A leucine midway along a short, largely hydrophobic helix is the landmark of this site on the target, a 3D domain-containing protein. Aspartates flank the start of that helix, and a nearby strand offers backbone hydrogen bonds.

Target sequence: MRRRLAALAAILAGLAAAPAYASQNTPSDPIGDLLVGALTGAVPGSPQFRLKASLYHVGARGVGVLDSLGCRVVAMRTAAIDPRVIPRRTVLFIQETVGLKMPDGRLHDGYWYASDTGGAIKGNRIDLFTGSGAASMKPIMGLNMSHLTVSKIGDFKGCPPA

Starting minibinder, 73 residues: MSEETKEQIARDKIILARRQSNKARIEFLLDLHERGGAIEFTKAYVETLKAALKIAKEAIKNLKKEIAELEAQ

Modelled complex:
Amino acid sequence: MRRRLAALAAILAGLAAAPAYASQNTPSDPIGDLLVGALTGAVPGSPQFRLKASLYHVGARGVGVLDSLGCRVVAMRTAAIDPRVIPRRTVLFIQETVGLKMPDGRLHDGYWYASDTGGAIKGNRIDLFTGSGAASMKPIMGLNMSHLTVSKIGDFKGCPPA
Amino acid sequence: MSEETKEQIARDKIILARRQSNKARIEFLLDLHERGGAIEFTKAYVETLKAALKIAKEAIKNLKKEIAELEAQ
Repeated sequence: MRRRLAALAAILAGLAAAPAYASQNTPSDPIGDLLVGALTGAVPGSPQFRLKASLYHVGARGVGVLDSLGCRVVAMRTAAIDPRVIPRRTVLFIQETVGLKMPDGRLHDGYWYASDTGGAIKGNRIDLFTGSGAASMKPIMGLNMSHLTVSKIGDFKGCPPA
Repeated sequence: MSEETKEQIARDKIILARRQSNKARIEFLLDLHERGGAIEFTKAYVETLKAALKIAKEAIKNLKKEIAELEAQ
């Protein structure tokens, strides 16, 4: 367990990102910045998008438990996108979500699954599924209506992993 | 050892811990991709991670040597 919490959560609990404190009062390190850039998919040749974010949850009007693929929505993992911009089944990295608190208490690793759509989600928009009830939005509310840095880093088969 | 040298060692150890943490995350993602399963990263992303891993290994090694040399002064 010490390795999982070294440098105040420098290691991820599974895929958890390094905690924000690691970026506070840190000395300049261009090599470290390059490593972070690679992790975020912000390197040359990788497609990136600036997408305006909104949030959705089960309990809002018209929000069910299944995404557009017929898969169960997964809190802080399911994203709704415009399929003309980002194909469904794309694995996304969203830089600004790294370090947010997950429902299970772990830190968000930045990975999302483009498995949902919505009538209002067109163009350079992304809707982030937060969970059940409006309280589920609290850990990510600061990103609502902001522009996010989104990278396509892969695809997935079947339903998004749980 | 001078106070300036002690401060440099302290800064270098912070950098080392950050590089080691990022290297571990790169290794985890490459291992996840190589084991297969439901997620398949793009070739471009995988090659970027592999290049970054090589850089991380060399940079960590060099920084450890620098710290050891400073501590020996």

All structures and outcomes here were computed from predicted complexes and their interfaces, and none was measured.

The landmark leucine is target L35. In the starting model, both binder helices lay against its helix, while a short strand between them paired with the target's strand around I153 and D155. Each design was built on and compared with the reference, meaning the best design so far.

The first design, R18A/Y45R, was disfavored by the calculation. Binder R18, on helix 1, had formed a salt bridge with target D33 and rested against G32. Binder Y45, on helix 2, had hydrogen bonded to target Y111 and the L39 backbone while contacting G41 and I153. The variant could not be placed reliably, so its contacts are unknown. Alanine cannot make a salt bridge and arginine lacks the aromatic ring, so either edit could have been responsible.

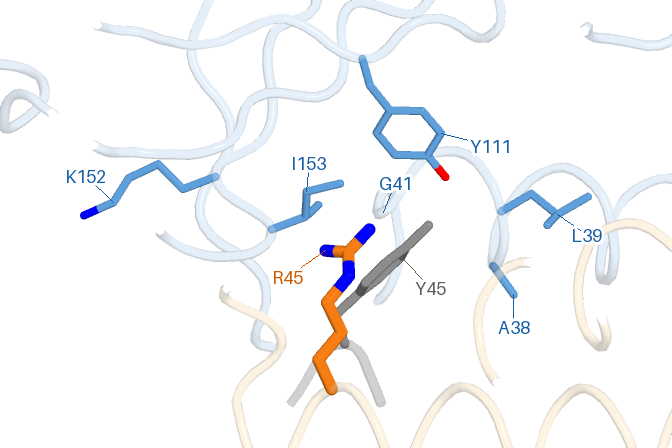
Y45R laid onto the earlier pose near target L39, Y111 and I153, with the old side chain in gray, the new one in orange and target residues in blue. Dashes in these pictures mark polar contacts in a single prediction; the text counts only contacts that most of the models share.

R25Q/F28R, both on helix 1, came out about level by the score. Glutamine at binder position 25 leaned on target L39 as arginine had, which suggests that this contact did not need a charge. Binder F28 had only grazed target G14, and R28 found no lasting partner. The starting design remained the reference.

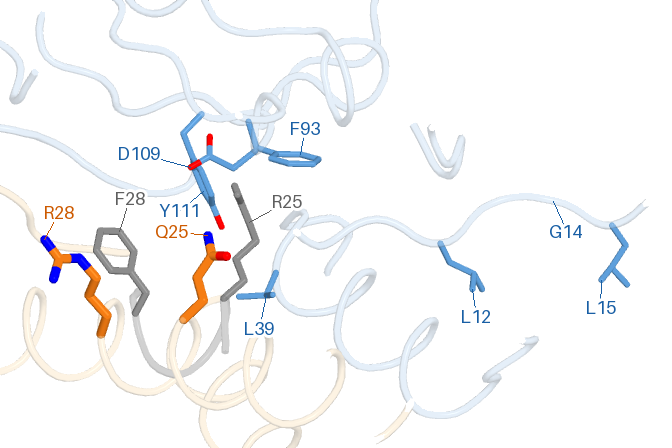
R25Q/F28R with target G14, L39, D109 and Y111.

N22I/L32I was predicted to bind more tightly and became the reference. On helix 1, binder N22 had sat against target L35 and L39, whereas I22 contacted Y21, G32, L35 and V36. Binder position 32 had no stable contact either way. Elsewhere, binder R18 added a salt bridge to target D29 and binder S21 engaged target A20, while binder L49 and A59 lost their packing against target L39 and I31, respectively. Replacing a polar amide with a hydrocarbon against a greasy helix is the likely explanation, although N22I was not tested alone.

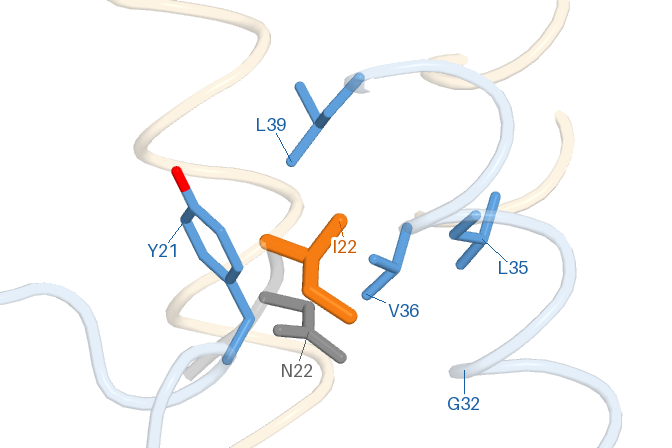
N22I among target Y21, G32, L35, V36 and L39.

With R25I/A52T, the modelled interface deteriorated. In the reference, binder R25 had reached target Y21, L39 and Y111 and formed a salt bridge with D109. Isoleucine kept L39 but otherwise met target I11 and L15 in a shifted pose. On helix 2, T52 pressed against target L35 and A38, which alanine had only brushed. Binder S21 and I22 also let go of target A20 and Y21, respectively. The lost charge pair or the added bulk at position 52 could account for the result.

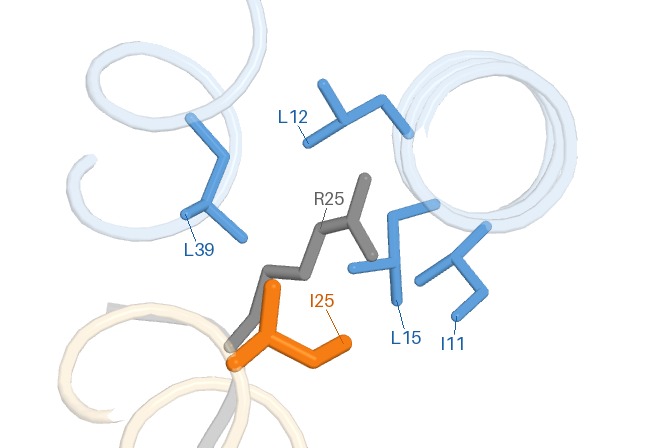
R25I with target I11, L12, L15 and L39, the old binder laid onto the new pose.

The calculation favored D12N/A24K/F28R, and all three edits were carried forward. None of these helix 1 positions held a consistent contact with the target before or after. The design even gave up the contacts of binder S21 with target A20 and of binder I22 with target Y21. Each edit made the binder more positive, but the contacts do not explain the gain.

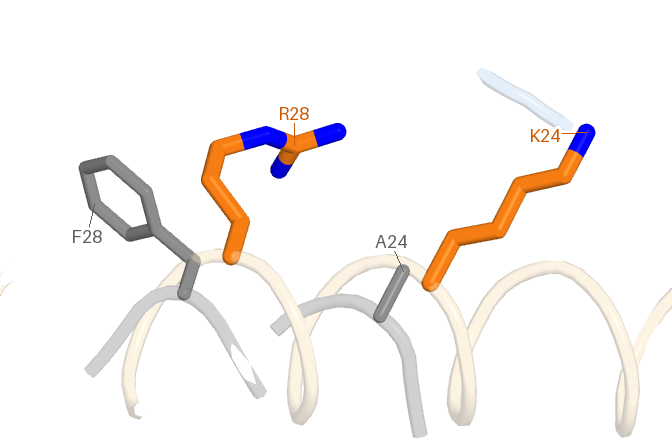
F28R and A24K, with no target residue near enough to be drawn.

R11M/A59Y was predicted to bind more weakly. Methionine at binder position 11, early in helix 1, lay against target P27 just as arginine had. On helix 2, Y59 made fuller contact with target I31 than alanine did. Binder I26 picked up target L39, but binder E40 came close to the like-charged target D155. That repulsion or the loss of a positive charge may have outweighed the extra packing.

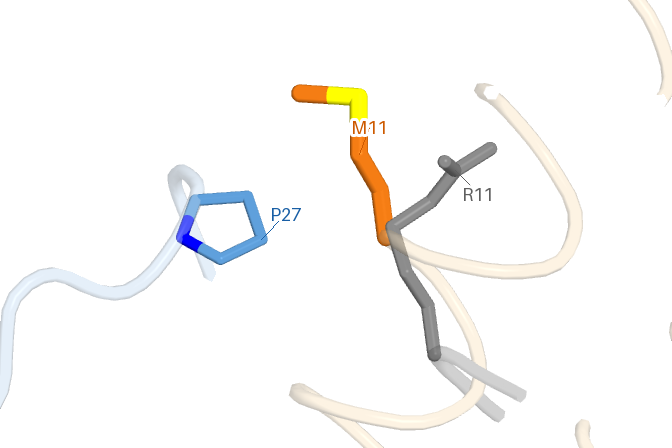
R11M beside target P27.

I15E/Y45H was far inferior by the score. Binder I15, on helix 1, had covered target P27 and D29, and glutamate held neither, plausibly because D29 repelled it. Binder H45 kept the hydrogen bond to target Y111 and the contact with I153, but lost the tyrosine's hold on L39 and G41, including the backbone hydrogen bond. The pose moved, binder R11 and I14 came away from target P27, and binder R18 left target G32. Both ends of the interface suffered, so neither edit can be singled out.

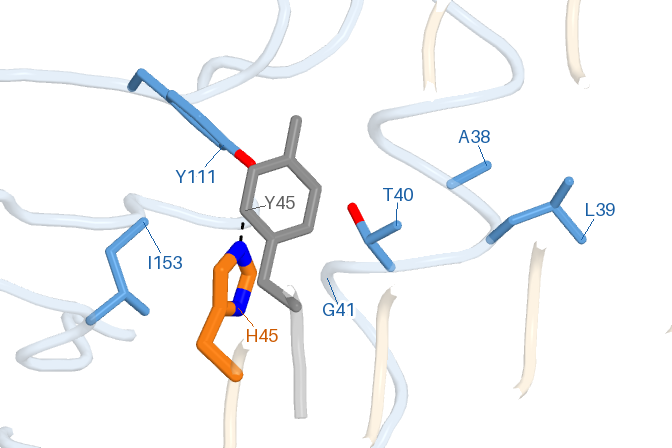
Y45H with target L39, G41, Y111 and I153.

A52L/A56L, on helix 2, was predicted to diminish binding sharply. Binder L52 contacted target L35, A38 and L39, where alanine had only skimmed L35 and A38, and binder L56 stayed on target L35. The binder shifted, however. Its I22 lost target L35, and its Y45 lost both packing and hydrogen bonding with target L39. New contacts from binder I26 to target L39 and from binder Y45 to target V43 did not compensate. The alanines probably allowed a close approach that the leucines blocked.

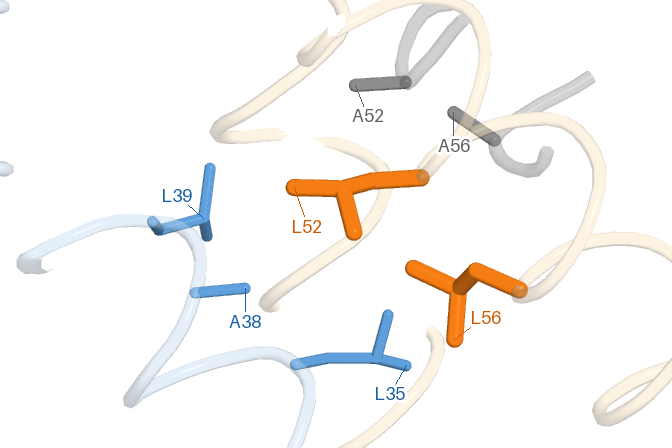
A52L/A56L facing target L35, A38 and L39.

I22W/E40V was strongly disfavored by the calculation. Tryptophan at binder position 22 kept target L35 and V36 but traded G32 for L39. Valine on the binder's strand preserved the backbone hydrogen bond to target D155. Although binder I26 gained target L39, binder Y45 stopped packing against it, and binder R18 lost target G32. The indole may have been too large for a spot that suited isoleucine, though a cost from E40V cannot be excluded.

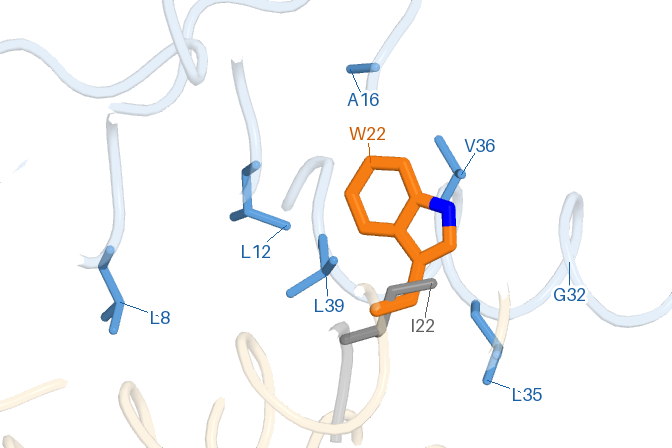
I22W with target G32, L35, V36 and L39.

The modelled interface deteriorated greatly with I26A/A52D. Binder position 26, on helix 1, made only glancing contact with target L39 as either residue. Binder D52 brought a carboxylate to the edge of target L35, A38 and L39, a nonpolar surface with nothing to offset a charge. The pose changed, and binder Y45 lost its packing against target L39 and its hydrogen bond to Y111. The misplaced charge is a likely cause, but trimming I26 might also have loosened the binder's own core.

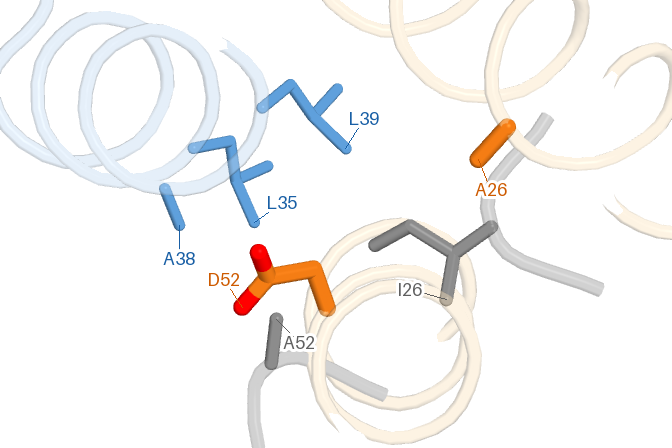
A52D and I26A near target L35, A38 and L39.

R11F/A56M was predicted to bind much more weakly. Both binder positions kept their partners, with F11 on target P27 and M56 on target L35. Binder R19 gained packing against target D29, and binder Y45 lost packing against target L39. These modest changes do not fully explain so large a drop. The design did resemble earlier setbacks in removing R11 and in enlarging position 56.

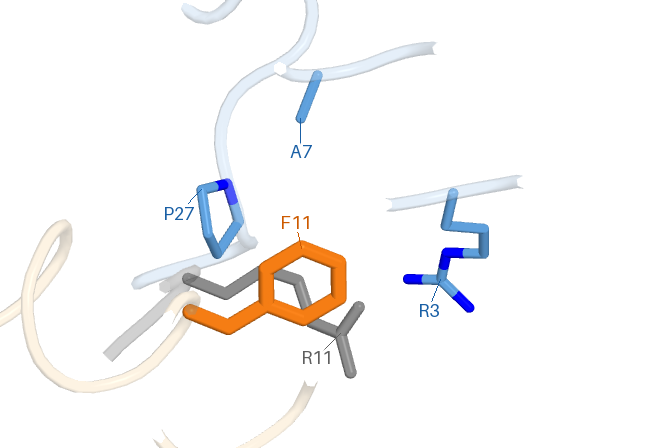
R11F with target R3, A7 and P27.

R18I/A38E was inferior by the score. Binder R18 had bridged to target D29 and D33, hydrogen bonded to the D29 backbone and lain against G32. Isoleucine replaced all of that with a contact to target Y21 in an altered pose. In the loop before the binder's strand, E38 retained the backbone hydrogen bond to target K157. Binder I39 lost target P161, while binder R25 and I26 gained target L15 and L39, respectively. Losing the arginine's charge pairing seems the likeliest cost, in keeping with the design that contained R18A.

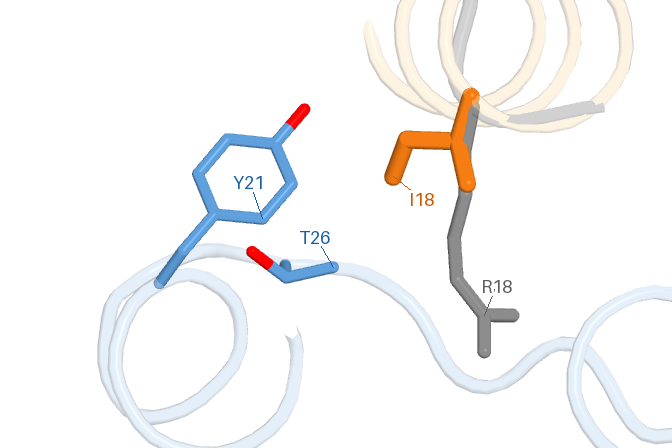
R18I with target Y21 and T26, the old binder laid onto the new pose.

R25K/A38Q was predicted to boost binding and became the new reference. Binder K25 rested on target L39 as arginine had, and kept the positive charge. Binder Q38 preserved alanine's backbone pairing with target K157, added hydrogen bonds to the backbone of K157 and C159, and nestled against K157 and P161. Binder I39 gave up target P161. The new bonds from a neutral amide probably drove the gain, although the two edits were not separated.

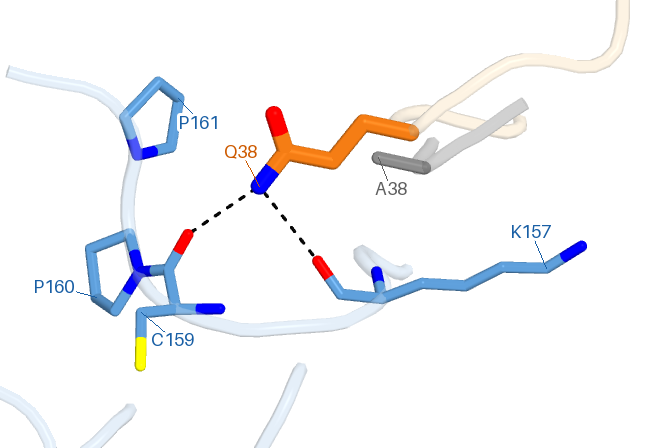
A38Q with target K157, C159, P160 and P161.

The calculation disfavored Q38N/A56S. Binder N38 still hydrogen bonded to the backbone of target K157 and C159 and lay against K157, but this shorter side chain no longer reached P161. Binder S56 contacted target L35 as alanine had. Either the reduced reach or a hydroxyl beside a leucine could have been the cost.

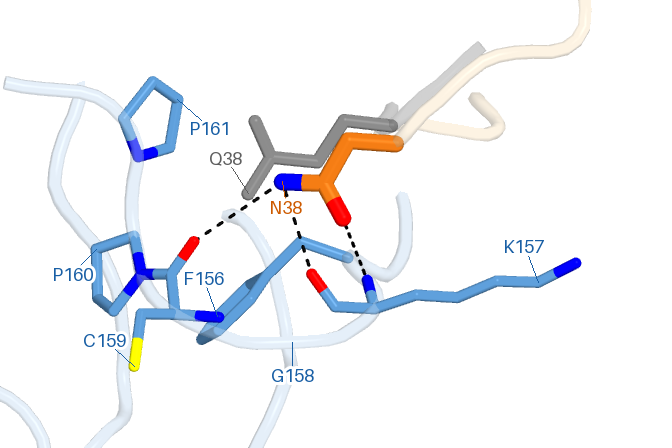
Q38N alongside target K157, C159 and P161.

R35E/Q38N was also predicted to diminish binding. Binder position 35, late in helix 1, had no persistent target contact with either charge. This time binder N38 kept only the main-chain pairing with target K157, while binder I39 regained target P161. Both designs containing Q38N fell behind, which points toward glutamine as the better length, though each carried a second edit.

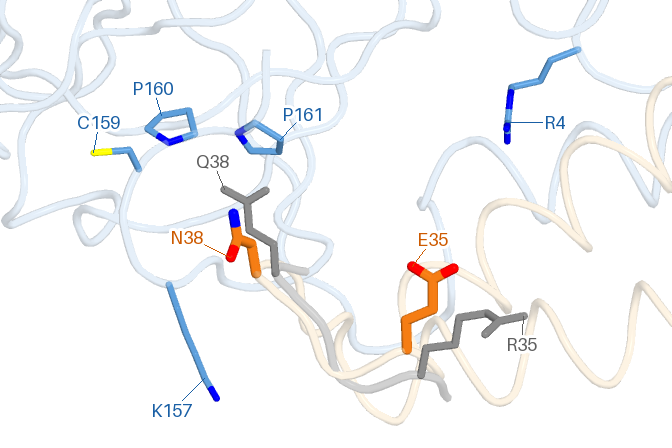
Q38N and R35E with target R4, K157, C159 and P161.

The modelled interface improved with S21L/A59S, and both edits were kept. Binder position 21, on helix 1, had no stable target contact as serine or leucine, and S59 on helix 2 touched target I31 as alanine did in the reference. The new interaction arose elsewhere, as a salt bridge from binder K25 to target D109. Leucine favors helices more than serine does and may have steadied that stretch, but the edited residues' own contacts do not explain the result.

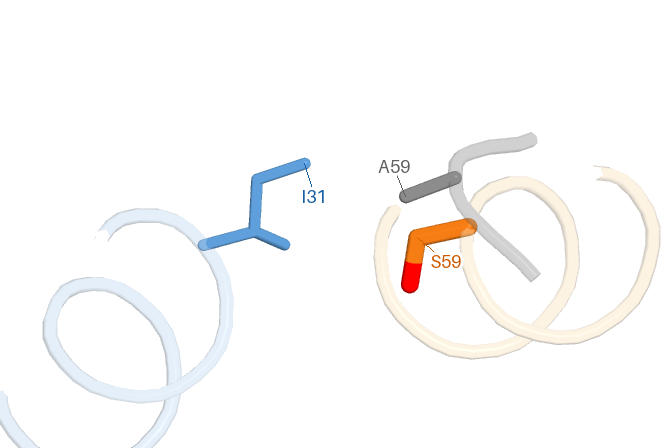
A59S next to target I31.

That design was the best overall. It carried D12N/S21L/N22I/A24K/R25K/F28R/L32I/A38Q/A59S, was far superior to the start by the score, and had a confidently predicted interface.

Final sequence: MSEETKEQIARNKIILARRQLIKKKIERLLDIHERGGQIEFTKAYVETLKAALKIAKESIKNLKKEIAELEAQ

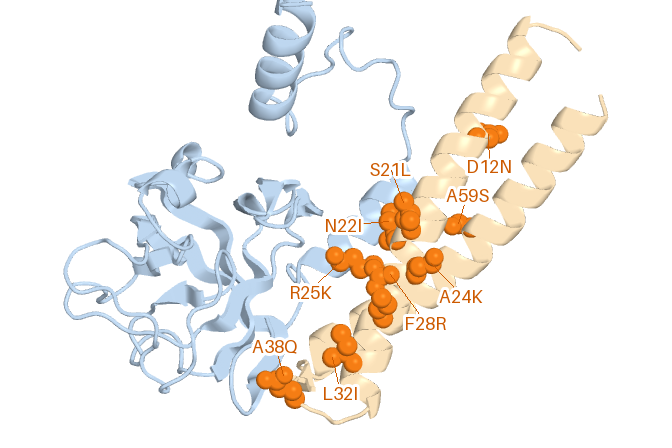
The whole final complex, with the target in pale blue, the binder in pale orange and the side chains that differ from the start as orange spheres.

For this target, the predictions favor a binder that fits closely around the hydrophobic helix. That means a medium-sized aliphatic residue such as isoleucine at binder position 22, against target G32, L35 and V36, and alanines at binder positions 52 and 56. Near the helix's acidic start, they favor binder R18 and R19 for salt bridges to target D29, with R18 also reaching D33, and binder R11, I14 and I15 over target P27. At the other end, they favor binder Y45 linking target Y111 to the L39 backbone, and a long, positive side chain at binder position 25 that can lie on target L39 and reach D109. Along the target's strand, they favor backbone pairing from binder positions 38, 40 and 42, with glutamine at 38 reaching target C159 and P161.

Because the edits came in combinations, the things to avoid are inferences: bulk at binder positions 52 and 56, tryptophan at 22, acidic residues at 15 or 52, a shorter amide at 38, and replacing R11, R18 or Y45. Added local packing tended not to pay in these models when it came with the loss of the contacts made by binder R18 or Y45.